Target, a FecR domain-containing protein from Methylobacterium: MVAALATLAPERQTGAPTPLRIAVGPAWTAVSLAPVRAAPQLHVSGDGAFSLRIDGTRVVRVAPDEGITVGTSYLRSLELRATRPTIVTLAPQRD

Starting antibody Fv, numbered sequentially along each chain: VH: QVQLVQSGAEVKKPGASVKVSCKAFGYTFTDHEIHWVRQAPGQGLEWVGWIDPKSGDTNYAQKFQGRVTMTRDTSISTAYMELSRLRSDDTAVYYCARFDDDKDALDIWGQGTMVTVSS VL: DIQMTQSPSSVSASVGDRVTIACRASESVSKKLNWYQQRPGKAPQLLIYAASTLASGVPSRFSGSGSGTDFTLTINSLQPEDFATYYCQQERYEPFTFGGGTKLEIK

Predicted complex (target, then binder):
């Protein structure tokens, strides 16, 4: 692995569309943006209703199974909350 | 039965504050946001903001930022809205309403609290 | 903030008439559009949510349609209890703004 190390740059998220799953409650939960910037768009969906706060200002309500696509190019921050415990999936999307 | 019951009418002078209460019955108070909406006499509805009773988190319309404070007491299933530095154009009926996040709608409304601001 | 524009601001109609009320959002709100009915001196009541879904207990003579920016509320065969003010509200982006209202009066 290690040597791997360099030649194996194992932690890079290049071209890998691995969804990120986050347990979300009533407090705003910040999303780490590094894994999601690999693609130009991010599809965000949940197993229940939730809200996104984009760049600390714009709050969007998302119904169960509705989902929303957010552009990543100028995204400075993304926060999630849900009144009831909810698993939110963030799926980087290519094109 | 599910309902929201608000405190009685208030008459205030400019510069004072008012605190309106909203008591919930017939459902789990902490499962639903409480939104506040006002209506000046003869006018339309204006969204003021919400509180999440579970976390105490709030969000206010920019117009009210700095003058409104929403709180709750979960032990008595009651939400509060306090508006400070009152002026005559704050005269309105203030409603609390329950938000249902499966509908994305205000499905249960309180009876309203008239707040009159006059010198 | 998303501006919500209702038209007409008032309408006179007779019992039995069909009435259509329009609501326009300044940017797309998808189907996150609700309609409320307010009788004189009373609190508003939820009538339609998600643009077209009737709230519990609402008669089938009410219907809603639209998506994006343009929405309508239609009342078929008006009844005496339908004379009220109707408000649309978007719930996609905070602040959750209301339309200016449409007052439905008896002719």

All structures and outcomes here are a model's predictions, unverified by measurement.

## Variant 1: CDR-H2 and CDR-L3

Would heavy-chain D52Q with light-chain E94Y be preferred over the starting design?

Prediction: No; neither binds better, so the start remains the incumbent. The edits remove salt bridges to target R81 and R61, respectively. However, light-chain Y94 packs against and hydrogen-bonds to R61, while heavy-chain D104 and light-chain E91 form new bridges to it, which may compensate.

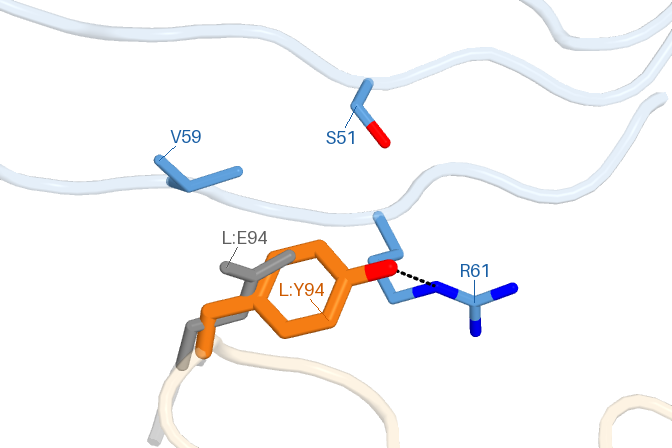
Light-chain E94Y beside target V59 and R61, with the old side chain gray, the new one orange and target residues blue. Here and below, any dashes link polar atoms that lie close in one sampled model; a bond that most other predictions lack is treated as absent in the text.

## Variant 2: CDR-H2

Which direction does binding move with heavy-chain K54Y?

Prediction: Nowhere; it stays flat. Tyrosine still rests against target P26 but loses lysine's hydrogen bond to the target T83 backbone, suggesting that this bond is dispensable.

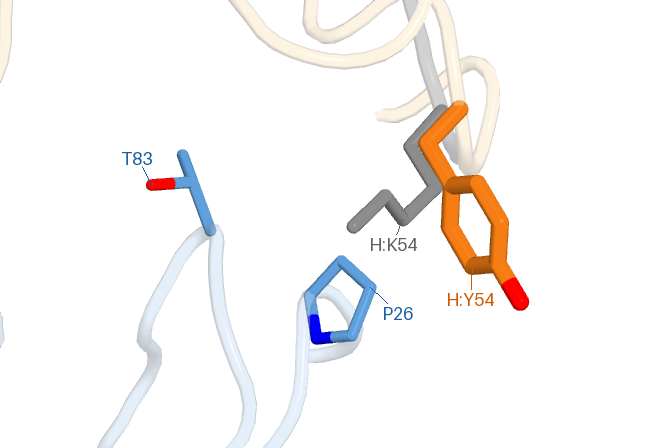
Heavy-chain K54Y beside target P26 and T83.

## Variant 3: CDR-H1, CDR-H2 and CDR-L3

Should heavy-chain E33Y and N59M with light-chain E91W be avoided?

Prediction: Yes, binding drops. Heavy-chain E33 formed salt bridges with target R61 and R81, whereas the other two residues only grazed the target. Losing that charge is a plausible cause, but the variant cannot be placed reliably.

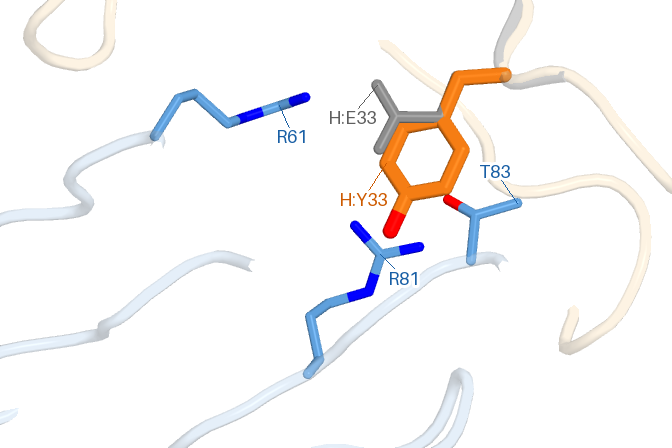
Heavy-chain E33Y laid onto the incumbent's pose, near target R61, R81 and T83.

## Variant 4: CDR-L1

Were the binder to carry light-chain S30G, how would it fare?

Prediction: Likely on par with the incumbent. Serine only brushed target E66, and glycine makes no steady contact, so there seems little to lose.

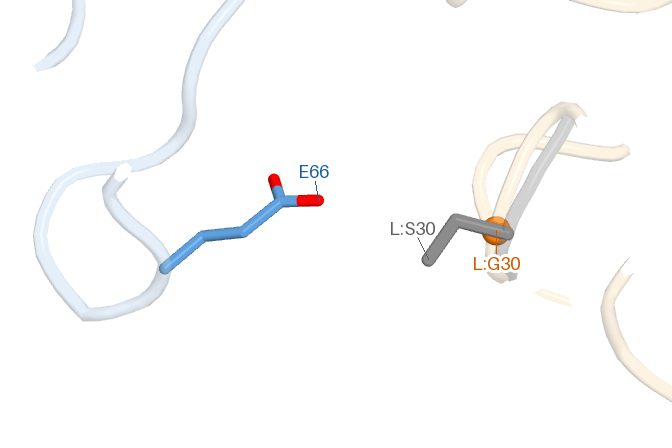
Light-chain S30G beside target E66.

## Variant 5: CDR-H2 and CDR-L1

Is heavy-chain S55M with light-chain S30F affinity-enhancing, affinity-reducing or neutral?

Prediction: Neutral. Methionine lies against target P26, as serine did, and phenylalanine now leans on target E66. Heavy-chain K54 loses its contact with P26, perhaps offsetting the added packing.

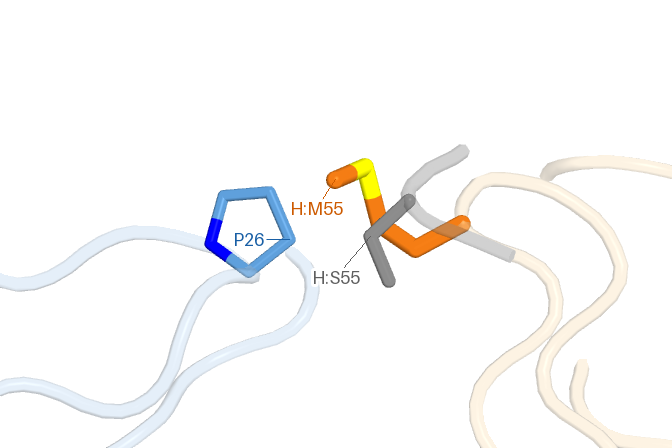
Heavy-chain S55M beside target P26.

## Variant 6: CDR-H3

Would heavy-chain F99W be preferred over the incumbent?

Prediction: No; neither binds better. Phenylalanine packed against target R61, which the larger tryptophan only skims. Light-chain K32 trades a hydrogen bond to that arginine's backbone for packing, so the changes may balance.

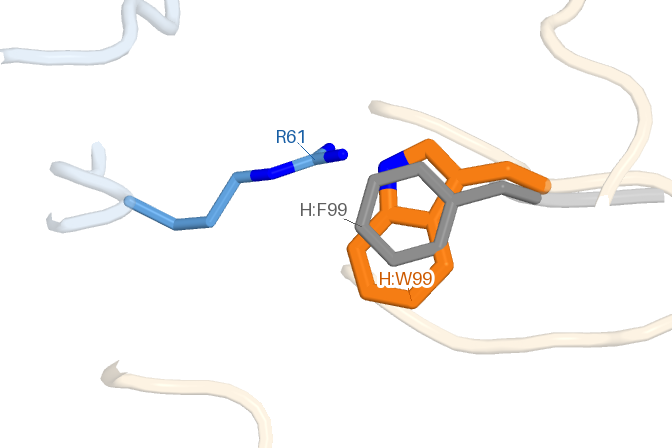
Heavy-chain F99W beside target R61.

## Variant 7: CDR-H3

Which direction does binding move with heavy-chain D104Q?

Prediction: Upward, and this variant becomes the incumbent. Aspartate lightly touched target R61 and A63, and glutamine is equally marginal against A49 and R61, so contacts do not explain the gain. A neutral amide may cost less to withdraw from water.

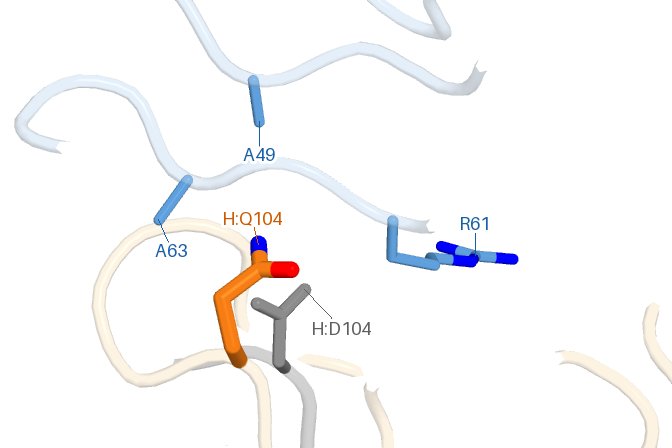
Heavy-chain D104Q beside target A49, R61 and A63.

## Variant 8: CDR-H2 and CDR-L1

Should heavy-chain D57T with light-chain S30T be avoided?

Prediction: No, the pair boosts binding greatly and is carried forward. Heavy-chain D57 only grazed target P26 and A27. Now heavy-chain T57 and S55 both hydrogen-bond to the P26 backbone, and heavy-chain D101 packs against target R84. Light-chain position 30 still just brushes target E66. Threonine's hydroxyl can donate a hydrogen bond where aspartate cannot, which may help, but neither edit is tested alone.

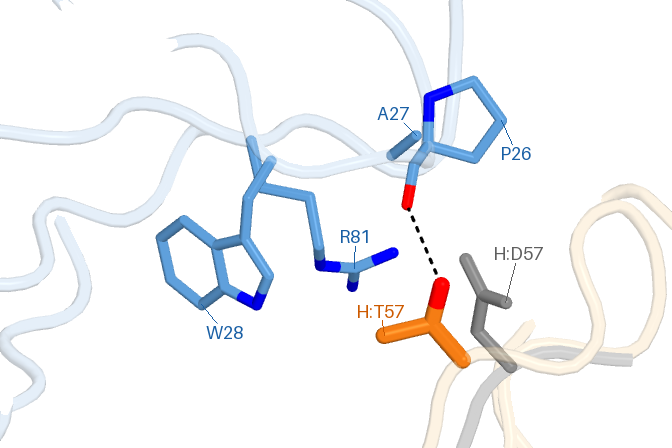
Heavy-chain D57T beside target P26, A27 and W28.

## Variant 9: CDR-H2 and CDR-L3

How would a binder carrying heavy-chain T57Q with light-chain E91V and E94L fare?

Prediction: Likely far worse than the incumbent. No dependable pose emerges. The edits remove the threonine bonded to target P26 and two acids near target R61, including the salt-bridging light-chain E94. Leaving that arginine with fewer polar partners may be costly.

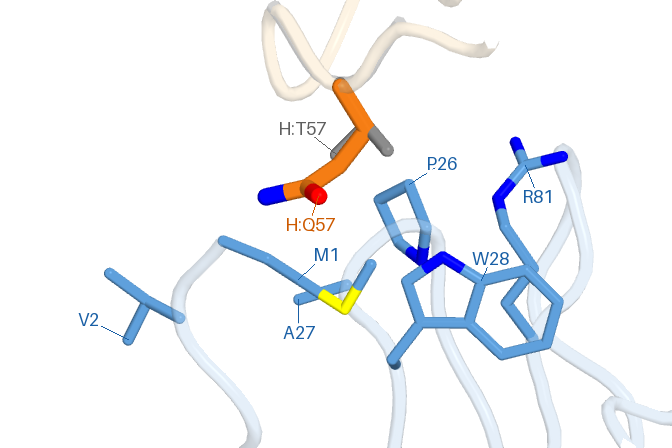
Heavy-chain T57Q beside target P26, A27 and W28.

## Variant 10: CDR-H3, CDR-L1 and CDR-L3

Is heavy-chain D101M with light-chain K32S and E91S affinity-enhancing, affinity-reducing or neutral?

Prediction: Affinity-enhancing, and all three edits join the incumbent. Aspartate lay against target R84; methionine instead settles onto target A49, A82 and T83, small residues that plausibly suit a flexible, nonpolar side chain. Light-chain K32S gives up a salt bridge to target E66, while light-chain position 91 stays marginal. Heavy-chain D52 and K54 gain hydrogen bonds to target T83, though heavy-chain E33 and T57 lose theirs to T83 and P26, respectively. No single edit can take the credit.

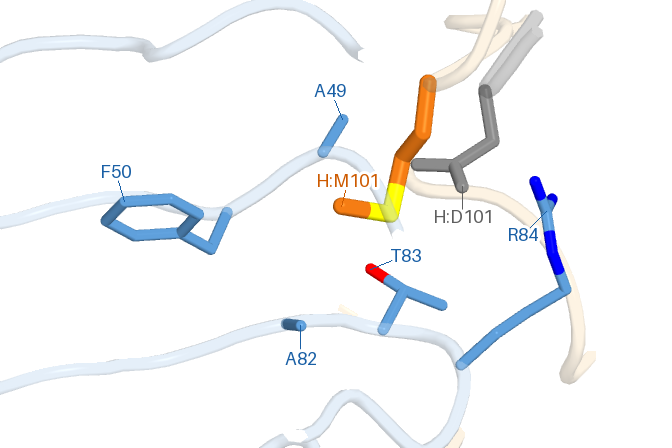
Heavy-chain D101M beside target A49, A82, T83 and R84.

## Variant 11: CDR-H1, CDR-H3 and CDR-L3

Would heavy-chain H32L and D102W with light-chain Y93M be preferred over the incumbent?

Prediction: No, the incumbent binds better. Heavy-chain D102W exchanges a salt bridge with target R84 for a glancing contact with target P64, and light-chain Y93M shifts its packing from target V60 to R58. Either could matter, while heavy-chain position 32 only grazes target T83 before and after.

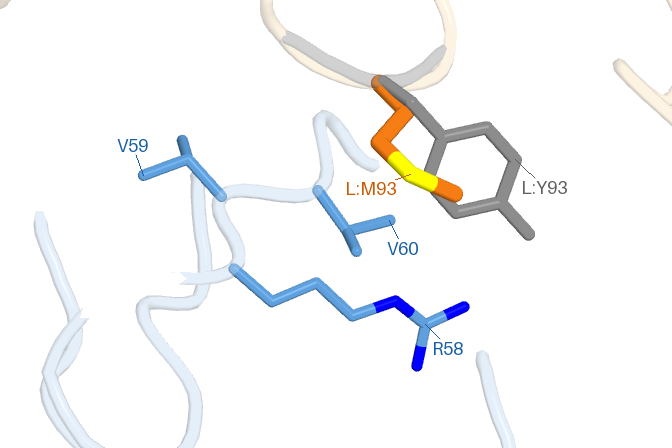
Light-chain Y93M beside target R58, V59 and V60.

## Variant 12: CDR-H1, CDR-H3 and CDR-L3

Which direction does binding move with heavy-chain E33W and D102M plus light-chain Y93V?

Prediction: Sharply downward. The heavy-chain edits remove salt bridges to target R61, R81 and R84. On the target, tryptophan now packs against R61 and hydrogen-bonds to T83, methionine meets P64, and valine contacts R58 instead of V60. These contacts apparently cannot replace the charge pairing.

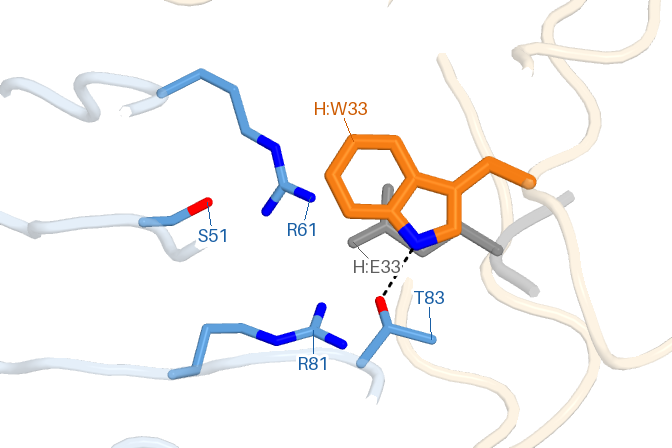
Heavy-chain E33W beside target R61, R81 and T83.

## Variant 13: CDR-H1

Should heavy-chain E33D be avoided?

Prediction: Yes, binding drops steeply. Aspartate keeps the salt bridges to target R61 and R81 and adds a hydrogen bond to target T83, while heavy-chain D52 and S55 lose their bonds to target T83 and P26. The contacts hardly explain so large a fall; the shorter acid may strain the surrounding geometry.

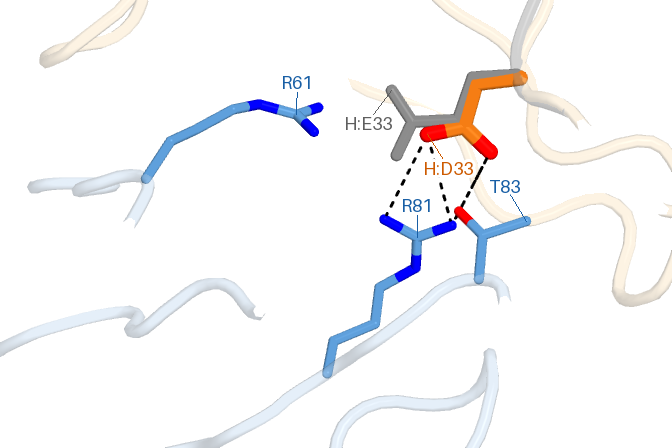
Heavy-chain E33D beside target R61, R81 and T83.

## Variant 14: CDR-H1, CDR-H2 and CDR-L1

Were the binder to carry heavy-chain E33W and K54L with light-chain T30H, how would it fare?

Prediction: Likely far worse than the incumbent. Its placement is too uncertain to read new contacts. Heavy-chain K54 engaged target P26 and T83, and light-chain T30 skimmed target E66, but both positions tolerate other edits. Suspicion therefore falls on losing the heavy-chain E33 salt bridges.

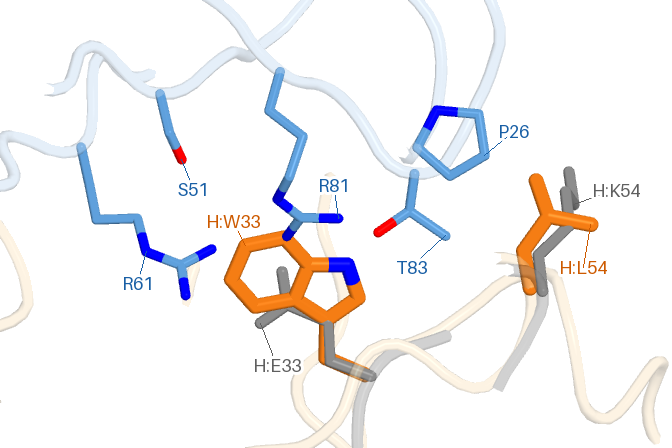
Heavy-chain E33W and K54L laid onto the incumbent's pose, near target P26, R61, R81 and T83.

## Variant 15: CDR-L1 and CDR-L3

Are light-chain T30R and F96K together affinity-enhancing, affinity-reducing or neutral?

Prediction: Affinity-reducing. Phenylalanine packed against target R61, whereas lysine puts a positive charge beside it, probably causing repulsion. The new light-chain arginine only brushes target E66 and G67, with no compensating salt bridge.

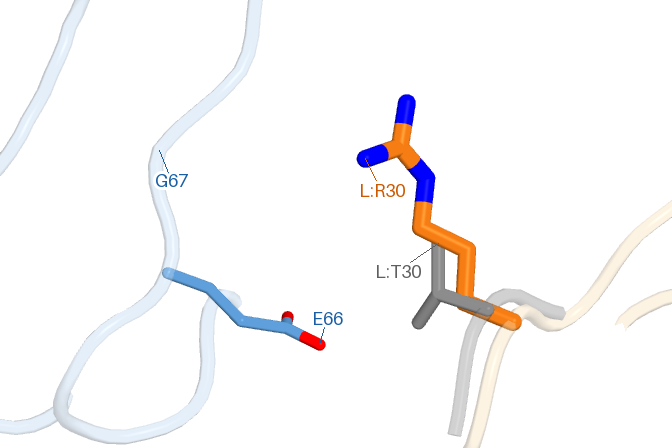
Light-chain T30R beside target E66 and G67.

## Variant 16: CDR-L3

Would light-chain R92H and E94Y together be preferred over the incumbent?

Prediction: No, the incumbent binds far better. The edits remove the salt-bridge partners of target E66 and R61, and no trustworthy pose results. Light-chain E94Y was tolerated in variant 1, but the acids that stepped in there, heavy-chain D104 and light-chain E91, are now gone, so both edits may contribute.

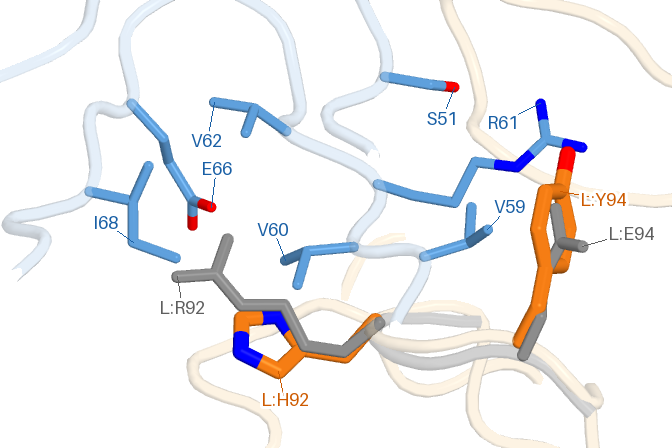
Light-chain R92H and E94Y laid onto the incumbent's pose, near target V59, V60, R61 and E66.

## Variant 17: CDR-L3

Which direction does binding move with light-chain R92L?

Prediction: Downward. Leucine preserves the packing against target V60 and the backbone pairing with target R61. It loses the salt bridge to target E66 and a second hydrogen bond to the R61 backbone, suggesting that arginine's charged tip matters.

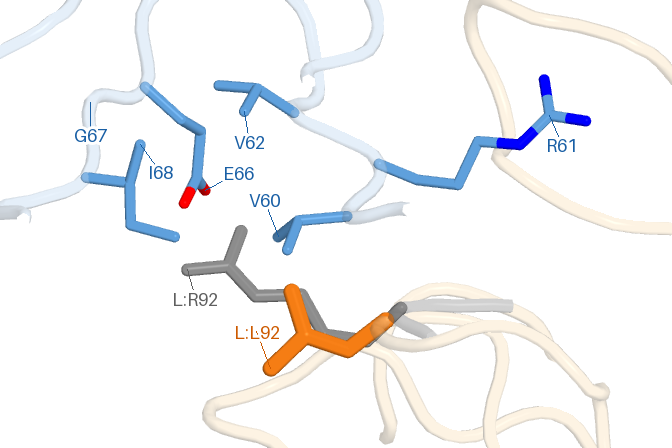
Light-chain R92L beside target V60, R61 and E66.

## Variant 18: CDR-H1

Should heavy-chain E33Y on its own be avoided?

Prediction: Yes, binding falls heavily. The complex cannot be modelled reliably, but a bulky, neutral ring presumably cannot stand in for glutamate's bridges to target R61 and R81.

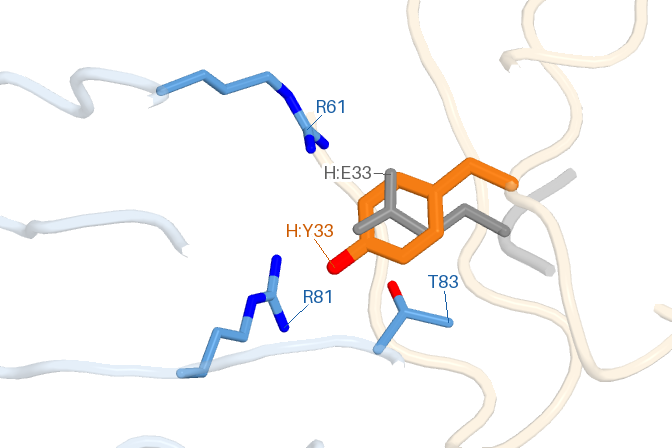
Heavy-chain E33Y laid onto the incumbent's pose, near target R61, R81 and T83.

## What this target wants

The best design is variant 10, predicted to bind far better than the start, with a confidently modelled interface. It carries heavy-chain D57T, D101M and D104Q, and light-chain S30T, K32S and E91S.

Final sequence: VH: QVQLVQSGAEVKKPGASVKVSCKAFGYTFTDHEIHWVRQAPGQGLEWVGWIDPKSGTTNYAQKFQGRVTMTRDTSISTAYMELSRLRSDDTAVYYCARFDMDKQALDIWGQGTMVTVSS VL: DIQMTQSPSSVSASVGDRVTIACRASESVTKSLNWYQQRPGKAPQLLIYAASTLASGVPSRFSGSGSGTDFTLTINSLQPEDFATYYCQQSRYEPFTFGGGTKLEIK

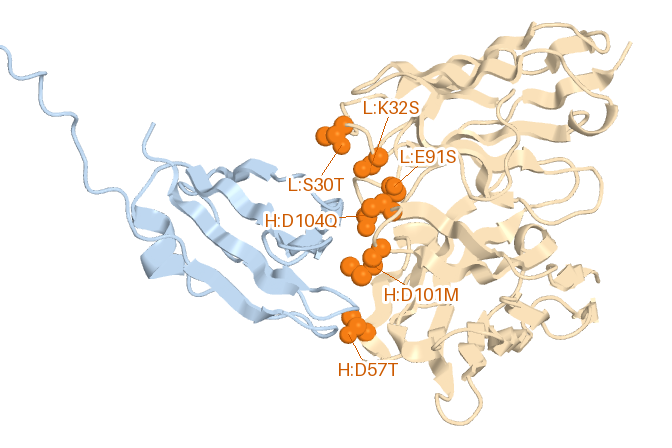
The final complex, with the target pale blue, the binder pale orange and side chains that differ from the start as orange spheres.

The predictions favor precisely placed acids facing the target's arginines: heavy-chain E33 for R61 and R81, heavy-chain D52 for R81, heavy-chain D102 for R84, and light-chain E94 for R61. Heavy-chain position 33 appears to need glutamate's length as well as its charge. Aromatic rings flank these pairs, with heavy-chain W50 against target R81, and heavy-chain F99 and light-chain F96 against target R61.

Along the target's V59 to R61 strand, they favor backbone pairing by light-chain R92 and E94, with the arginine also reaching target E66 and light-chain Y93 covering target V60. Where heavy-chain aspartates lack a salt bridge, neutral replacements are favored: glutamine at 104 and, within combined edits, threonine at 57 and methionine at 101.

Light-chain position 30 looks permissive. The predictions argue against replacing heavy-chain E33, removing the charge of light-chain R92, placing a positive charge beside target R61, or trading salt bridges for hydrophobic bulk.